# Designing a nanobody against allophanate hydrolase subunit 1

The target is bacterial allophanate hydrolase subunit 1: MRIFRAGPSAVLIEWADGSGVAAAYRLLDAARKQGRLRATEIVPAARTVLVDGVAGTDQIRTLLTEATTAPPPATGPSRVIEIPTVYDGADLDDVAQWWGTDRAGVVAVHTGTAFRVAFCGFAPGFAYLTGLGPEHHVPRRATPRTRVPAGTVALAGAYSGVYPGASPGGWQCIGRTAAVLFDLENEPPALLTPGATVRFVVAA

The starting nanobody, numbered sequentially along its chain: QVQLVESGGGLVQAGGSLRLSCAASGSIFSFYMIGWYRQAPGKQRELVAAISFMGGTGYADSVKGRFTLSRDNAKNTVYLQMNSLKPEDTAVYYCNVVNTSQYWGQGTQVTVSS

All structures and outcomes here are computed predictions, and none has been checked by experiment.

## The loop edges and the tip of CDR2

What happens when the binder has proline in place of Ser27 in CDR1 and methionine in place of Asn99 in CDR3?

Prediction: A large loss against the starting design, the first incumbent. Ser27 only grazes target Ala6 and Gly7, while Asn99 rests against target Pro188. The new design has no reliable placement. Proline may restrict the CDR1 backbone, but either swap could be responsible.

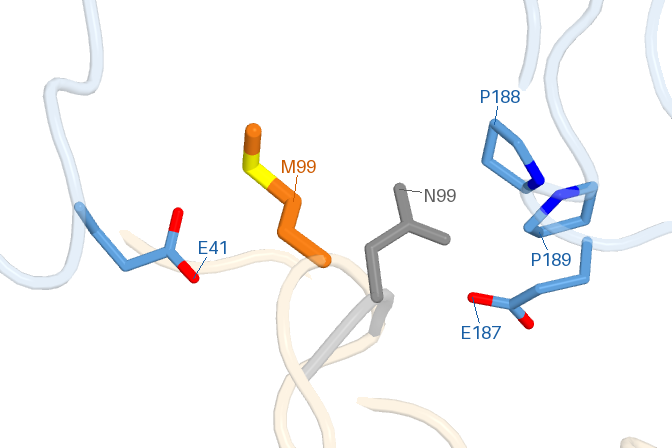
Methionine in place of Asn99 near target Glu41, Pro188 and Pro189, with the old side chain gray, the new one orange and target residues blue. Here and below, any dashes link polar atoms that lie close in one sampled model; only those that persist from model to model count as bonds in the text.

How does the binder fare with phenylalanine in place of Met54 in CDR2 and asparagine in place of Thr100 in CDR3?

Prediction: It scores far below the incumbent, and its position becomes uncertain. Met54 lies against target Gly121 and Phe122, whereas Thr100 merely brushes target Glu41. A rigid ring may fit less easily where flexible methionine sits, though the asparagine could also matter.

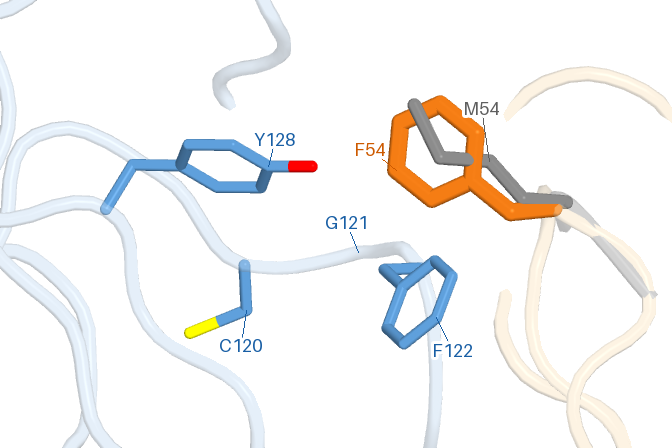
Phenylalanine in place of Met54, laid onto the incumbent's pose, near target Gly121 and Phe122.

What about tyrosine in place of Phe53 and isoleucine in place of Gly58, both in the binder's CDR2?

Prediction: The loss is large, with no dependable binding mode. Phe53 contacts target Ala45, Cys120 and Gly121, a mostly nonpolar patch that may offer a hydroxyl no partner. Gly58 just reaches target Pro124 and Leu184, and branched isoleucine could crowd that spot.

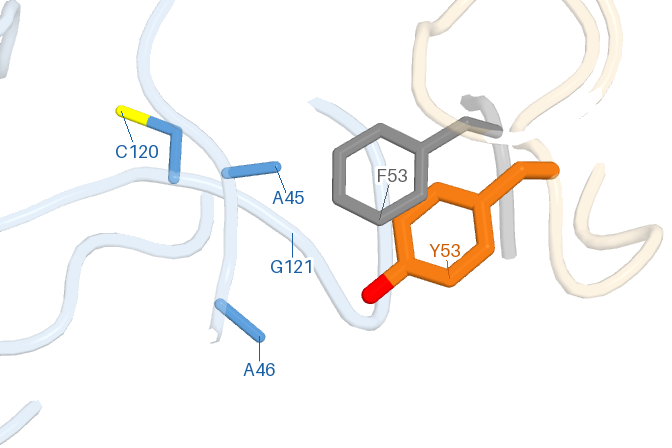
Tyrosine in place of Phe53, near target Ala45, Cys120 and Gly121.

Suppose the binder takes aspartate in place of Tyr32 in CDR1, along with phenylalanine in place of Met54. What follows?

Prediction: This design falls far below the incumbent and cannot be placed with confidence. Tyr32 lies against target Glu41, Val43, Leu50 and Asp52, and hydrogen-bonds to that aspartate. The swap removes the ring and would bring a negative charge near acidic neighbours. Repulsion is plausible, but Phe54 also features in an earlier loss.

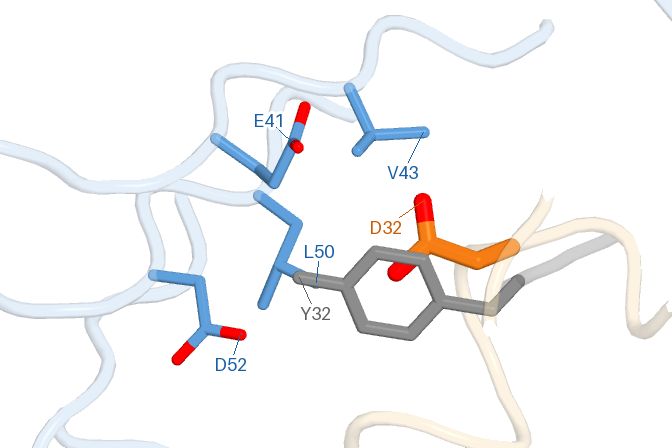
Aspartate in place of Tyr32, laid onto the incumbent's pose, near target Glu41, Val43, Leu50 and Asp52.

## The flanks of the binding loops

How do asparagine in place of Ser27 and tyrosine in place of Gly58 affect the binder?

Prediction: They bring a large loss and leave the complex poorly defined. Both original residues touch the target only lightly, but light contact need not mean spare room. Tyrosine may be too bulky beside target Pro124 and Leu184, although position 27 changes too.

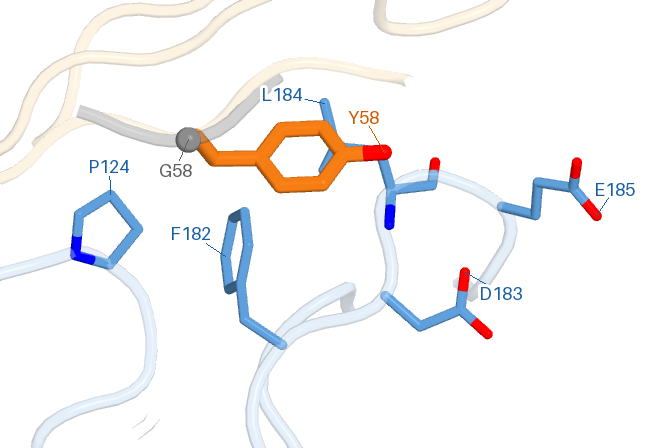
Tyrosine in place of Gly58, laid onto the incumbent's pose, near target Pro124, Phe182 and Leu184.

What comes of serine in place of the binder's Phe31 in CDR1 and tyrosine in place of its Ser52 in CDR2?

Prediction: The pair scores far below the incumbent, without a trustworthy pose. Phe31 covers target Leu12 and Leu50, a hydrophobic surface that serine is ill suited to bury. Ser52 hydrogen-bonds to the backbone of target Phe122 and sits against target Ala123, where tyrosine's much longer reach probably does not fit.

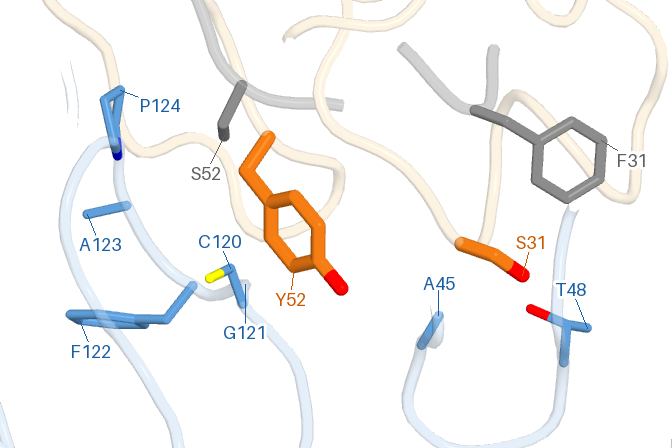
Tyrosine in place of Ser52 and serine in place of Phe31, with target Thr48, Phe122, Ala123 and Pro124.

Where does the binder stand with serine in place of Gly58 and serine in place of Thr100?

Prediction: The gain is large, and this design becomes the incumbent. Ser58 nestles against target Pro124 and Phe182, apparently filling space that glycine leaves open. Ser100 turns a glancing contact with target Glu41 into a hydrogen bond. Nearby, the binder's Gln102 now meets target Thr40, and its Tyr103 contacts target Glu41 and hydrogen-bonds to target Asp52. The swaps arrive together, so neither can be credited alone.

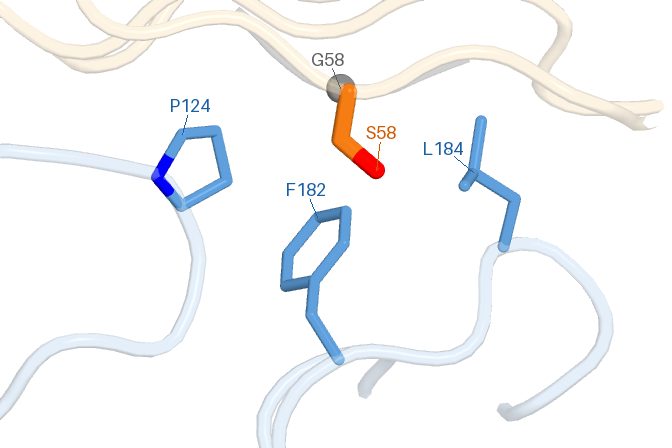
Serine in place of Gly58, near target Pro124, Phe182 and Leu184.

What if the binder, keeping both serines, also has serine in place of Phe29 in CDR1 and glutamate in place of Gly55 in CDR2?

Prediction: A large loss results, and the docking becomes unreliable. Phe29 has no lasting contact with the target and Gly55 only skims target Phe122, so contacts explain little. Phe29 may support CDR1 from within, and glycine may permit a turn that CDR2 needs.

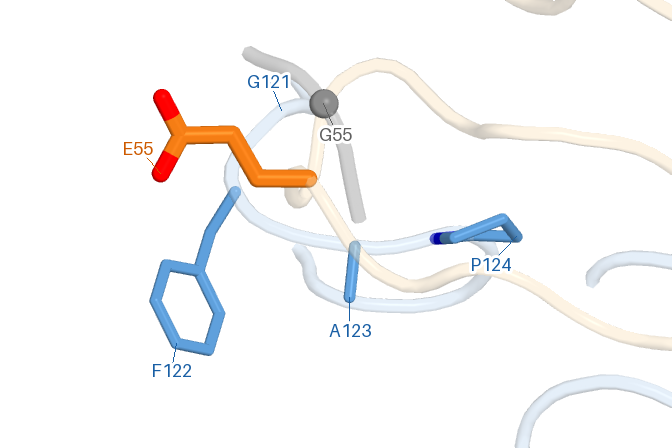
Glutamate in place of Gly55, laid onto the incumbent's pose, near target Phe122, Ala123 and Pro124.

## CDR2 and the target's Cys120 to Pro124 stretch

How does the binder respond to leucine in place of Phe53 and threonine in place of Ser100?

Prediction: It scores above the incumbent and replaces it, carrying Leu53, Ser58 and the restored Thr100 forward. By this stage Phe53 leans only on target Gly121, and leucine just grazes target Cys120. Thr100 rests on target Glu41 without serine's hydrogen bond, while the binder's Ser52 gains contact with target Pro124. The binder's Tyr32 and Tyr103 lose their packing against target Glu41, and its Asn99 leaves target Pro188. These contacts do not readily explain a gain, though a smaller residue 53 might let CDR2 settle closer.

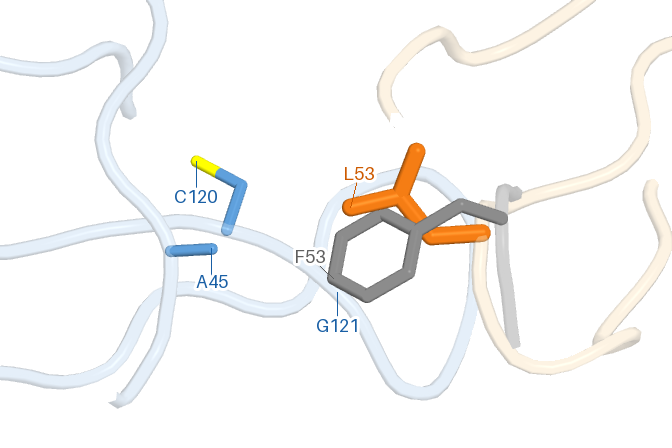
Leucine in place of Phe53, near target Ala45, Cys120 and Gly121.

What is the effect of serine in place of Ala50 and valine in place of Thr57, both in the binder's CDR2?

Prediction: The design drops far below the incumbent, with no clear position on the target. Ala50 presses its methyl group against target Phe182, where a hydroxyl could be costly to bury. Thr57 makes only slight contact with target Pro124; valine keeps its shape but loses its hydrogen-bonding ability. Either change in polarity could matter.

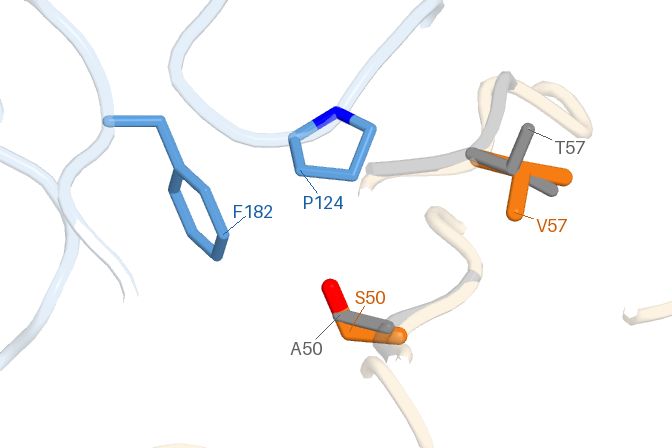
Serine in place of Ala50 and valine in place of Thr57, laid onto the incumbent's pose, near target Pro124 and Phe182.

What happens to the binder with tyrosine in place of Leu53 and tyrosine in place of Ser58?

Prediction: The loss is large, and no convincing pose emerges. Leu53 lies lightly against target Cys120, while Ser58 fits against target Pro124 and Phe182. Each tyrosine has appeared in an earlier loss with a different partner. That suggests excess bulk at one site or both, without settling which.

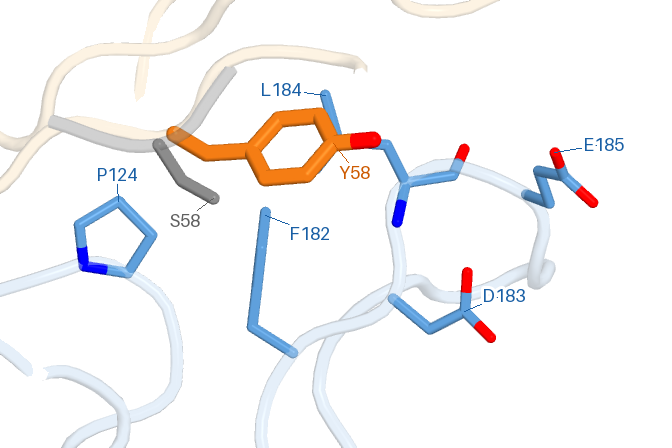
Tyrosine in place of Ser58, laid onto the incumbent's pose, near target Pro124, Phe182 and Leu184.

## CDR1 and the Ser52 backbone contact

How does a binder with leucine in place of Phe31 and glycine in place of Asn99 compare?

Prediction: It scores far below the incumbent, and its orientation is in doubt. Leucine stays hydrophobic but may cover target Leu12 and Leu50 less fully than the ring does. Asn99 now only brushes target Glu41, so any harm from glycine might come through a floppier CDR3.

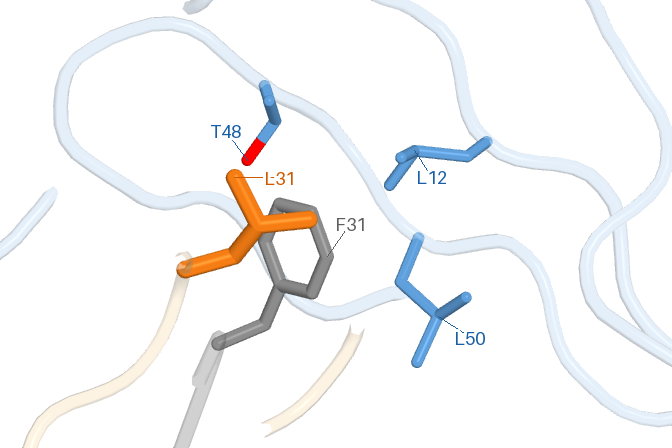
Leucine in place of Phe31, near target Leu12, Thr48 and Leu50.

What do valine in place of Met33 in CDR1 and methionine in place of Ser52 do to the binder?

Prediction: Together they give a large loss and an unsettled complex. Met33 reaches target Pro124 and Phe182, which shorter valine may miss. Methionine at 52 lacks the hydroxyl for bonding to the backbone of target Phe122, and adds bulk beside target Ala123 and Pro124.

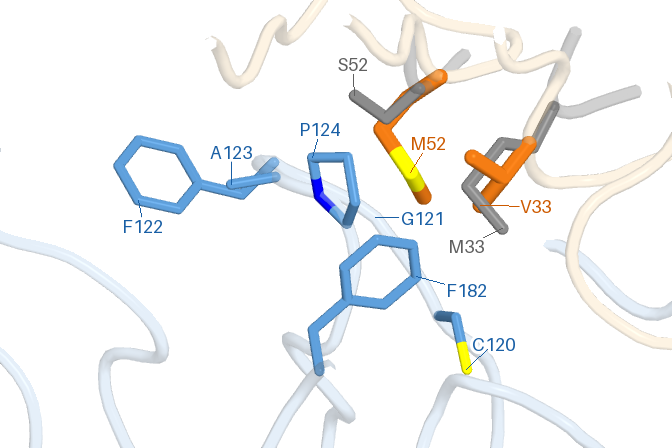
Methionine in place of Ser52 and valine in place of Met33, near target Phe122, Pro124 and Phe182.

And if the binder has alanine in place of Ser52 and tyrosine in place of Ser58?

Prediction: This lands far below the incumbent, with no reliable fit. Alanine is small enough for position 52 but, like tyrosine and methionine, presumably cannot reproduce serine's hydrogen bond to target Phe122. Tyr58 accompanies other losses, however, so crowding at target Pro124 and Phe182 could be explanation enough.

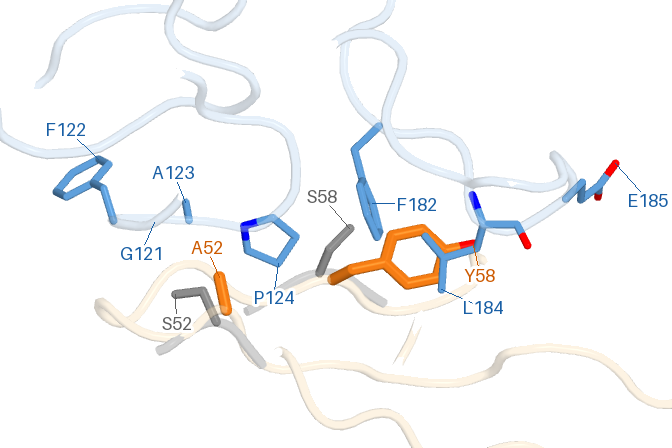
Tyrosine in place of Ser58 and alanine in place of Ser52, laid onto the incumbent's pose, near target Phe122, Pro124 and Phe182.

What follows from glutamate in place of the binder's Met33 and phenylalanine in place of its Met54?

Prediction: There is a large loss, and the binding mode is unresolved. Glutamate would put a charge against nonpolar target Pro124 and Phe182, suggesting, as valine does, that this site prefers a long hydrophobic chain. Met54 rests on target Phe122, and phenylalanine there again appears in a losing pair, so the blame cannot be divided.

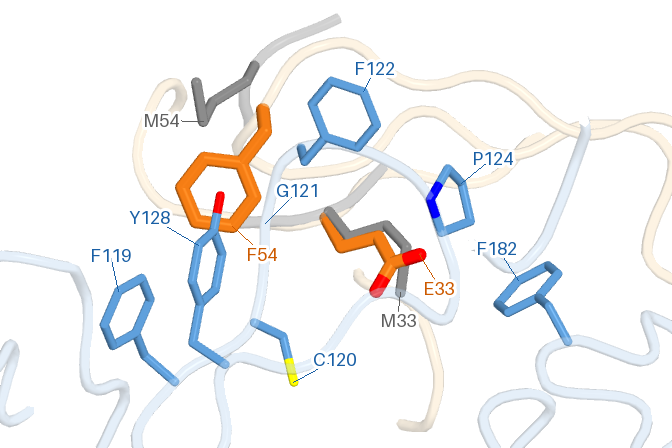
Glutamate in place of Met33 and phenylalanine in place of Met54, laid onto the incumbent's pose, near target Phe122, Pro124 and Phe182.

How does the binder do with tryptophan in place of Ile28 in CDR1 and arginine in place of Gly55?

Prediction: It scores far below the incumbent and finds no well-supported placement. Ile28 fits against target Ala6, Ala10 and Leu50, where tryptophan may be too large. Gly55 now has no consistent target contact. Its replacements lose with either charge, which could reflect a need for glycine's flexibility, though neither is tried alone.

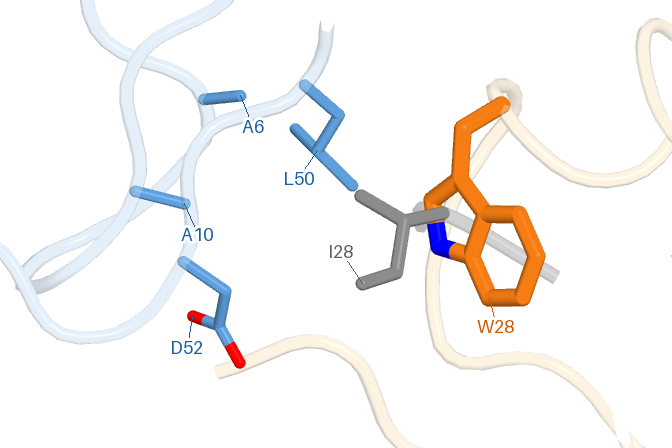
Tryptophan in place of Ile28, near target Ala6, Ala10 and Leu50.

## The whole interface

The best design has leucine in place of Phe53 and serine in place of Gly58. It scores far above the start, and its interface is predicted with confidence.

Its sequence: QVQLVESGGGLVQAGGSLRLSCAASGSIFSFYMIGWYRQAPGKQRELVAAISLMGGTSYADSVKGRFTLSRDNAKNTVYLQMNSLKPEDTAVYYCNVVNTSQYWGQGTQVTVSS

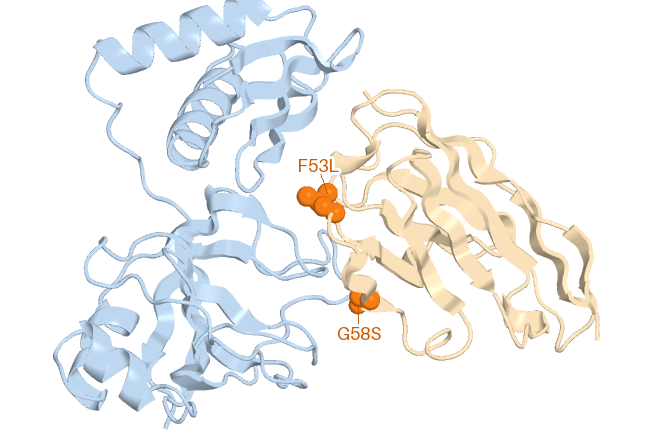
The final complex, with the target pale blue, the binder pale orange and the side chains that differ from the start as orange spheres.

On the target's strands, the predictions favor hydrophobic cover from CDR1: branched Ile28 against target Ala6, Ala10 and Leu50, and aromatic Phe31 against target Leu12 and Leu50. The binder's Tyr32 adds a ring over target Val43 and Leu50 and a hydrogen bond to target Asp52. The backbone of binder Gln1 bonds to target Ser9 and Asp52, and binder Thr100 rests on target Glu41.

Along the target's loops, they favor a close fit. The binder's Ser52 and the backbone of its Gly56 hydrogen-bond to the main chain of target Phe122, with flexible Met54 and modestly sized Leu53 alongside. Target Phe182 takes the binder's long, nonpolar Met33 and small Ala50 and Ser58, with Met33 and Ser58 also meeting target Pro124. The binder's hydrophobic Leu47 and Val98 cover target Pro189, and Leu47 extends to target Leu184.

In the binder, the predictions argue against bulk at 28 or 58, tyrosine at 53, phenylalanine at 54, charge at 32 or 33, and replacing Phe31, Ser52 or Gly55. Since every design changes a pair of residues, each of these preferences remains an inference.